# Editing an antibody Fv against spore coat protein Z

The target was spore coat protein Z from Psychrobacillus insolitus: MNAMKNSICEALHELKIFQDILTDYPNKYFGNLLSKIIDINTIPFSLITMSGGHMSQFDMEEDFETSYFRIESVDRTKGHVVISLLRPLDLEGNITNSRGHLFRLEKTDKIKTIDVSLISAVQPLTIELLKRNIIIEPKW

The starting Fv, numbered sequentially along each chain: VH: QVQLKESGPGLVAPSQSLSITCTVSGFSLTKVGVNWIRQPPGKGLEWLGMISKKGKTAYNSALKSRLSITKDNSKSQVFLKMNSLQTDDTARYYCARGDEELYRDDYFPYWGQGTLVTVSA VL: DIQMTQTTSSLSASLGDRVTISCRASHDIDIYLNWYQQKPDGTLKLLIYYVPLLASGVPSRFSGSGSGTDYSLTISNLEQEDVATYFCQQQAGPTMTFGGGTKLEIK

Predicted complex (target, then binder):
């Protein structure tokens, strides 16, 4: 296990903690008013592979591909991260893998486990993407 | 512990249908998908299709019109049916399981031993 | 569909040698490349997944590398039990495809 793998595990762990603070402990750190403003319970992110590309995951059951994820857990002992897939939709509700057409990220119950040694960078979606009114919705 | 075993007819006449059963043990078909792969004698491997843990199917586009994959979770069995057999469908047919821990059905940690099917007049 | 090419169909080497088997993809497949070993009796076994990751129980003398369209499997300290045919397989597209195989023999 090299220093990059430890650094990636730490980044993913911190992402999970930050996500949980936004959903599980609004009054402890941010007050009740702030949690109402940031009521999405998801910090979407993407991953860069050791080969330098954006990590893509395919869901066979619903036949879609995505590079947008929600963190579910990190197993630092095994060096595994458990993610759920976010469905990337354009304004017309069609699957899009173009950042320029991305309008909505829809939560799913689709789980994947990724070996952290395959990851070179963790990229949380930035404020710039939030300015484009990207909507994150729970799947019911 | 995890085992897959194919059972098929051995010899089939052209224009008939092939039915092969994959019997699994050591895992549940509700947790991971099963794929079918064949190998003609002296040749390479060809993916035929799969059935997911929830029963969705996908097929090799070149063979899709002739293939049907189904399963019975309670019997721990997956079924491959191929219609309109020709002599070039002679191959060893394998079932293979995806990776339950990583939630992947597109590479195959576990394989059956394969069953030879000969299509001959 | 993504085509996988193993240009070397047969390869002979001596015990203890270091052997490299090549695999080329028609499209960039990033980390989505796996390797399988088929013994002479027809049994298949996953050796390597996601380019460098060793499957459970696979000796460390096996290693995988590559990116983009060019990938390789390396066997160091070749042993008699390594007599087999080796297939690469991509999982980047919706249809899984295999290379044509490279048969390894001990001379």

All structures and outcomes here were computed, not measured.

## VH Glu101 to Val and Tyr103 to Val

This step's variant lost much predicted strength against the starting design, our first incumbent. In CDR-H3, Glu101 had formed a salt bridge with target Lys78, and Tyr103 had rested against target Ile111 and Lys112. The short, uncharged valines only grazed the surface.

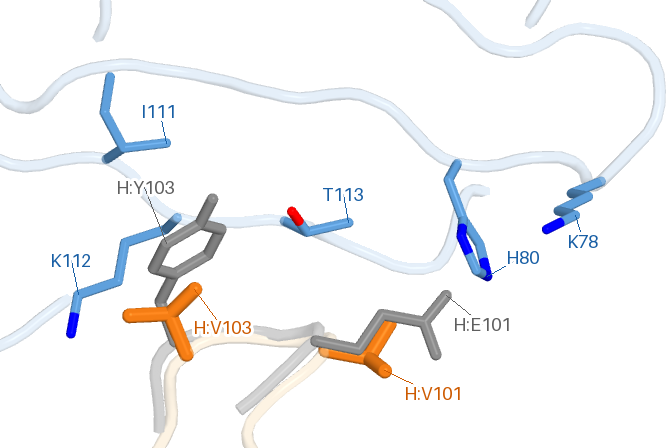
VH Val101 and Val103 near target Lys78, Ile111 and Lys112, with old side chains gray, new ones orange and target residues blue. Dashes in these pictures mark polar contacts in a single prediction; the description keeps to bonds found in a majority of the models.

## VL Pro52 to Lys

This edit tightened the predicted grip. The CDR-L2 proline had just brushed target Leu118, whereas lysine reached target Met50 and Ser117 and hydrogen-bonded to the Ser117 backbone. Its extra reach probably helped, and this variant became the incumbent.

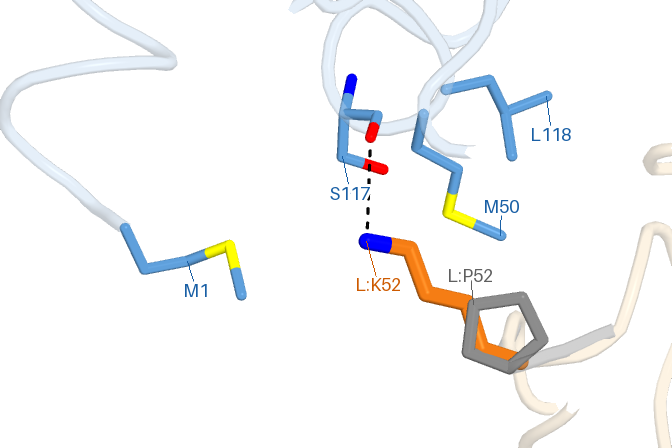
VL Pro52 to Lys beside target Met50, Ser117 and Leu118.

## VH Leu102 to Phe and VL Ala92 to Ser

Here the model expected binding to rise. Leucine had leaned on target Thr113, and the broader ring also covered target His80 and Ile114. VL position 92 made no lasting contact either way. The ring was the likelier contributor, though untested alone, and we carried both edits forward.

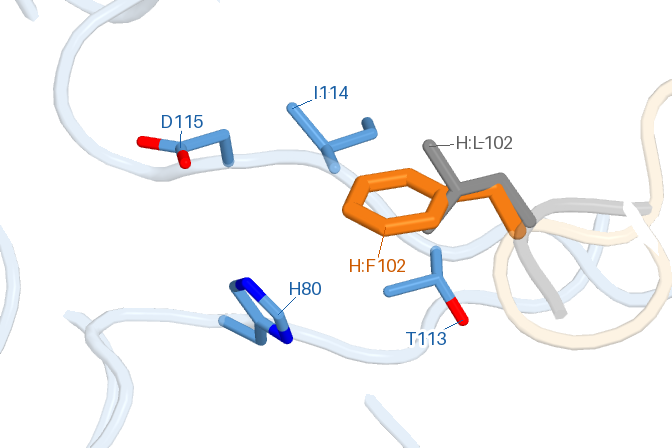
VH Leu102 to Phe beside target His80, Thr113 and Ile114.

## VH Ser52 to Arg and Glu101 to Asn

Following these edits, the binder was predicted to hold far less tightly. Arginine traded serine's hydrogen bond to target Glu61 for a salt bridge with target Asp63, while nearby VH Lys56 left target Met60 and Glu61. Asn101 lost a backbone hydrogen bond to target Thr113. Perhaps the bulky arginine unsettled CDR-H2.

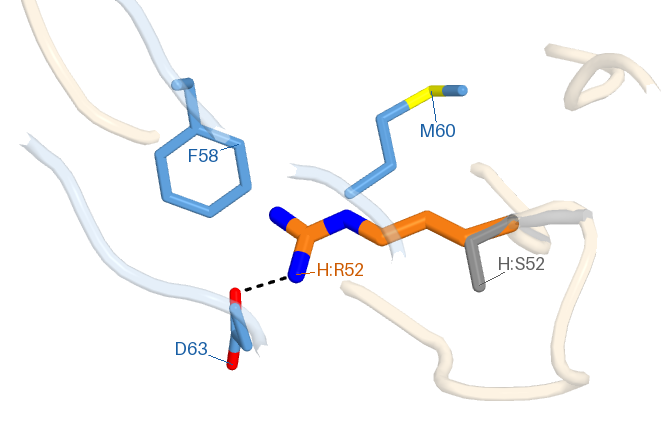
VH Ser52 to Arg near target Met60 and Asp63, with the old binder laid onto the new pose.

## VH Lys54 to Arg and Tyr103 to Pro

With this pair included, the binder was expected to fall far short of the incumbent. Arginine added a salt bridge with target Asp109. But proline gave up tyrosine's packing against target Ile111 and Lys112 and its backbone hydrogen bond to Lys112. Proline has no backbone NH and restricts a loop, which may have outweighed the new charge pair.

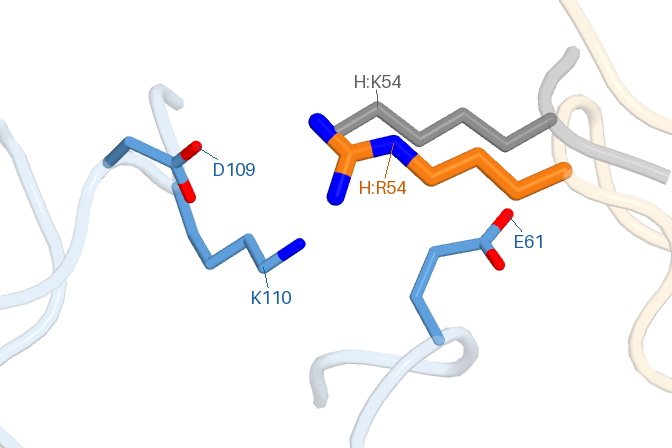
VH Lys54 to Arg beside target Glu61, Asp109 and Lys110.

## VH Phe102 to Gln and VL Asp30 to Ser

Built into the incumbent, these edits sharply loosened modelled binding. Glutamine bonded backbone to backbone with target Thr113 but lacked the ring's contact with target His80 and Ile114. In CDR-L1, serine replaced aspartate's hydrogen bonds to target Thr49 and Gly53 with a bond to target Ser51. Either loss could have mattered.

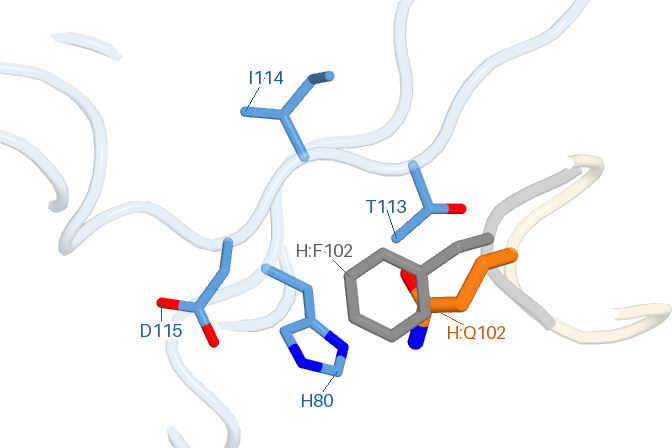
VH Phe102 to Gln beside target His80, Thr113 and Ile114.

## VH Phe102 to Gly and VL Tyr50 to Gly

The predicted interaction became far weaker. Without side chains, VH position 102 left target His80, Thr113 and Ile114, and VL position 50 scarcely reached target Leu118. The whole binder shifted, suggesting that one or both rings had helped seat it.

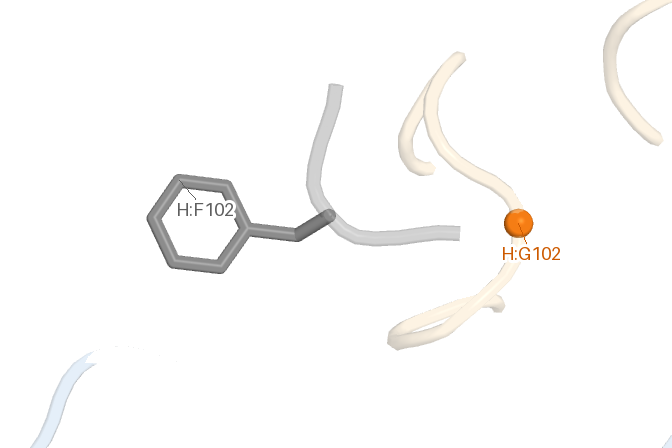
VH Phe102 to Gly, with the old binder laid onto the new pose and no target residue close enough to draw.

## VH Arg104 to Gln and VL Gln91 to Lys

These edits firmed up the modelled grip. Glutamine kept arginine's hydrogen bond to target Gln57 without placing a positive charge beside target Lys112. Lys91 merely brushed target Phe58, but in the same CDR-L3 loop Pro94 now settled against target Phe58 and Met60. Less repulsion or the new packing may have outweighed contacts lost elsewhere, including that of VH Phe102 with target Ile114. Both edits joined the incumbent.

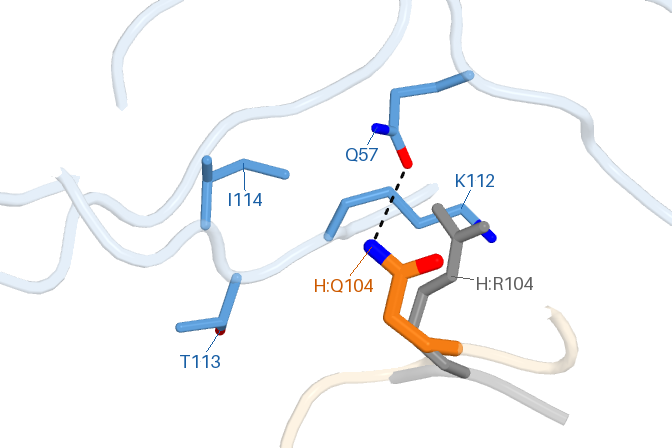
VH Arg104 to Gln beside target Gln57 and Lys112.

## VL Pro94 to Ile

For this edit, the model expected binding to hold. Isoleucine covered target Phe58 and Met60 as proline had, so either nonpolar side chain apparently suited the patch. We kept the incumbent.

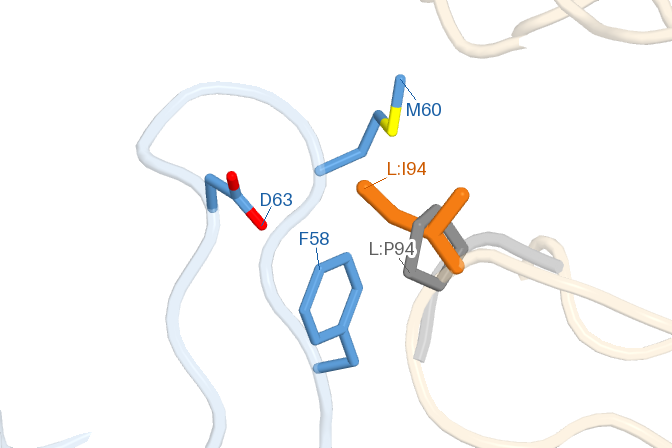
VL Pro94 to Ile beside target Phe58 and Met60.

## VL Ile31 to Leu and Leu53 to Trp

After these edits, predicted binding was far weaker. Ile31 had lain against target Thr49 and Leu118, and Leu53 against target Asp115 and Leu118. The model could not place the variant reliably, so contacts could not explain the result.

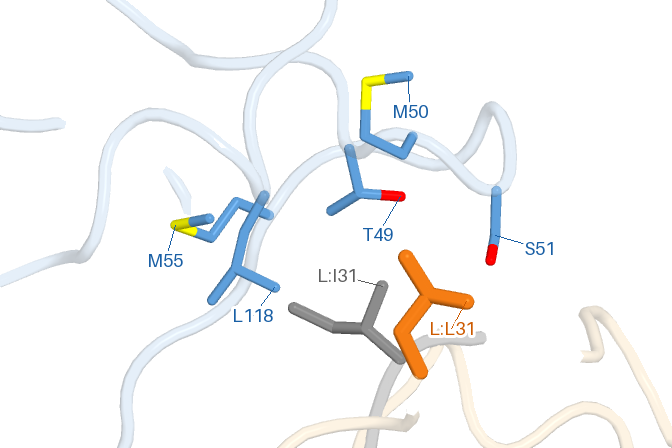
VL Ile31 to Leu near target Thr49 and Leu118, with the variant laid onto the earlier design's pose.

## VH Lys54 to His and VL Pro94 to Val

With these included, the binder was expected to track the incumbent closely. Histidine stayed against target Glu61, shedding both a backbone hydrogen bond to it and the like-charge pairing with target Lys110. Valine preserved the packing on target Phe58 and Met60. The incumbent stood.

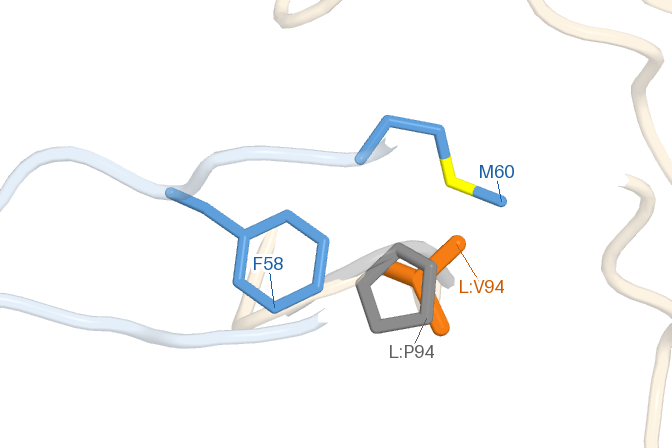
VL Pro94 to Val beside target Phe58 and Met60.

## VH Lys54 to His and VL Pro94 to Tyr

This combination preserved modelled binding. Histidine now retained the backbone bond to target Glu61, and tyrosine extended beyond target Phe58 and Met60 to Asp63. There was apparently room for a ring but no reward, so neither edit was kept.

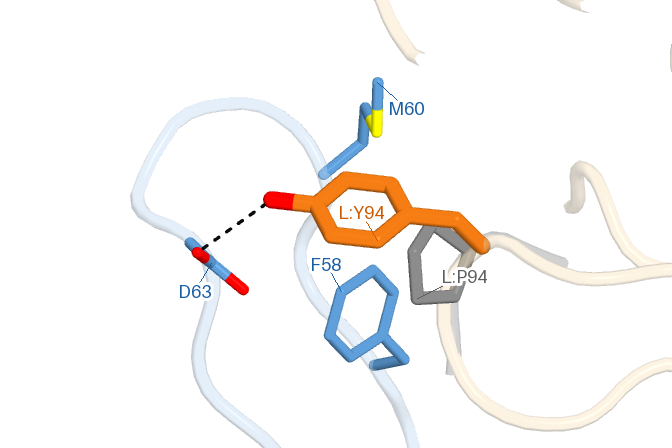
VL Pro94 to Tyr beside target Phe58, Met60 and Asp63.

## VH Lys56 to Tyr and Gln104 to Glu

This variant lost a great deal of predicted strength. Tyrosine lay closer against target Met60 and Glu61 than lysine had, but glutamate lost the hydrogen bond to target Gln57. VH Ser52 and Lys54 also lost hydrogen bonds to target Glu61, as did VH Phe102 to target Thr113. The new packing apparently could not compensate.

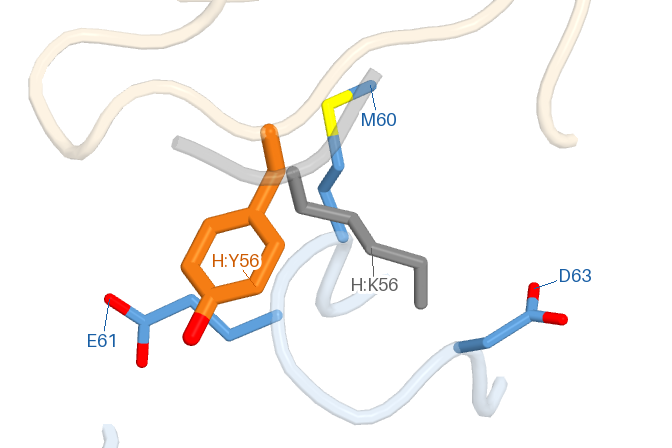
VH Lys56 to Tyr beside target Met60, Glu61 and Asp63.

## VH Phe102 to Gly and VL Leu53 to Phe

These edits greatly loosened the computed grip. Glycine lost the packing against target His80 and Thr113 and the backbone bond to Thr113, perhaps through added flexibility. Phe53 kept target Leu118 but exchanged Asp115 for Ser117, whose hydrogen bond with VL Lys52 disappeared.

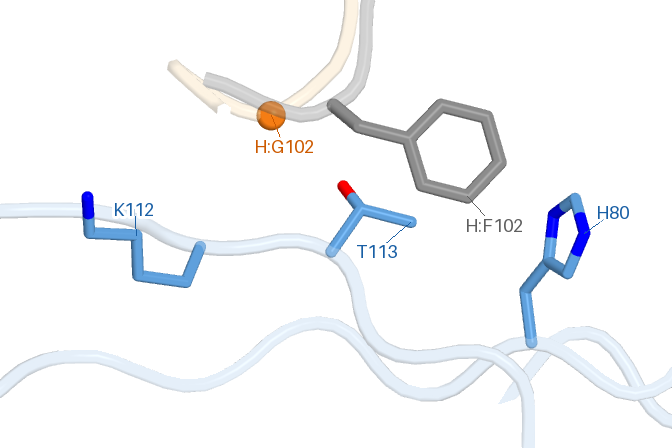
VH Phe102 to Gly beside target His80, Lys112 and Thr113.

## VH Glu101 to Asn and VL Lys52 to Leu

The model expected binding to stay level, and the incumbent remained. Asparagine, like glutamate, only skimmed target Thr113, pointing to VH Arg52 as the likelier culprit in the earlier pairing. Leucine traded the hydrogen bond to target Ser117 for packing against target Leu118, so that bond seemed replaceable.

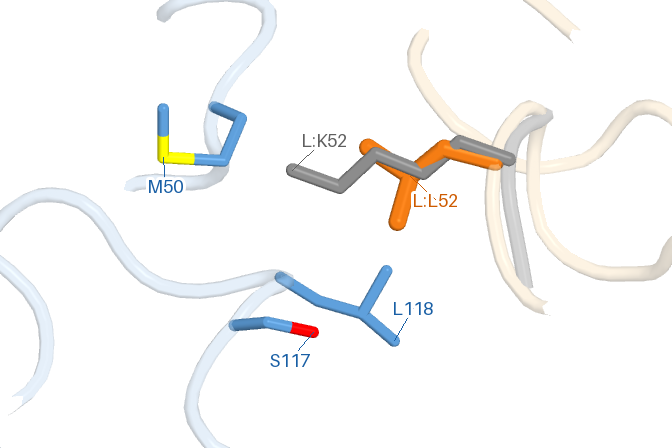
VL Lys52 to Leu beside target Ser117 and Leu118.

## VH Phe102 to Leu and Tyr103 to Lys

Following these edits, the binder was predicted to hold about as tightly as the incumbent. Leucine lost target His80, and lysine's long stem still lay against target Ile111. The backbone bonds to target Lys112 and Thr113 survived, and VH Gln104 gained a bond to the Thr113 backbone. Neither ring seemed essential here, but we kept the incumbent.

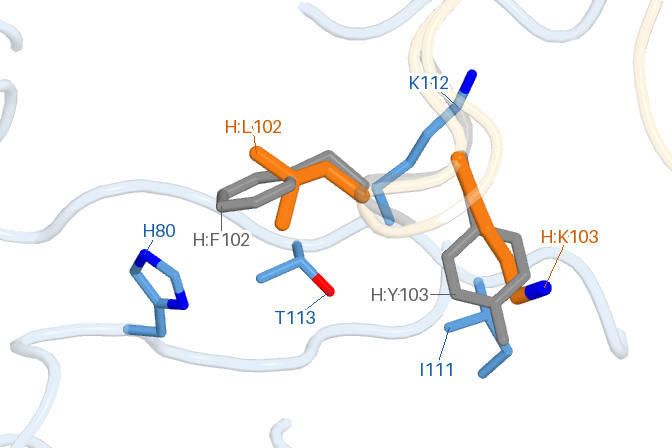
VH Phe102 to Leu and Tyr103 to Lys beside target His80, Ile111, Lys112 and Thr113.

## The resulting design and what the target wants

The best design carried VH Phe102 and Gln104 with VL Lys52, Lys91 and Ser92. It had a confidently modelled interface and was predicted to bind far better than the start.

Its sequence was: VH: QVQLKESGPGLVAPSQSLSITCTVSGFSLTKVGVNWIRQPPGKGLEWLGMISKKGKTAYNSALKSRLSITKDNSKSQVFLKMNSLQTDDTARYYCARGDEEFYQDDYFPYWGQGTLVTVSA VL: DIQMTQTTSSLSASLGDRVTISCRASHDIDIYLNWYQQKPDGTLKLLIYYVKLLASGVPSRFSGSGSGTDYSLTISNLEQEDVATYFCQQKSGPTMTFGGGTKLEIK

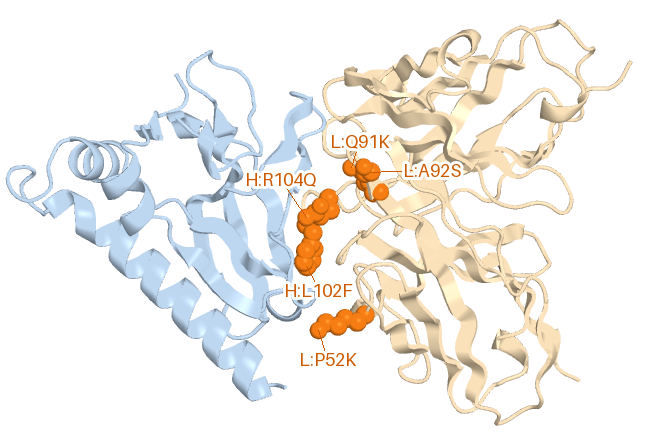
The final complex, with the target pale blue, the binder pale orange and side chains changed from the start as orange spheres.

The predictions favored CDR-H3 hydrogen-bonding to the backbone of the target strand at Lys112 and Thr113. That went with Phe or Leu at VH 102, a long side chain such as Tyr or Lys at VH 103, and neutral Gln at VH 104 facing target Gln57.

Around target Ser117 and Leu118, they favored Lys or Leu over Pro at VL 52, alongside the original VL Ile31, Tyr50 and Leu53. VL Asp30 at target Thr49 and small VH Ser52 at target Glu61 also looked worth keeping. Target Phe58 and Met60 accepted Pro, Ile, Val or Tyr at VL 94.

The predictions disfavored variants with Gly or Gln at VH 102, Val or Pro at VH 103, Glu at VH 104, Arg at VH 52, or an aromatic ring at VL 53. Each came with a second edit, so individual blame remained uncertain.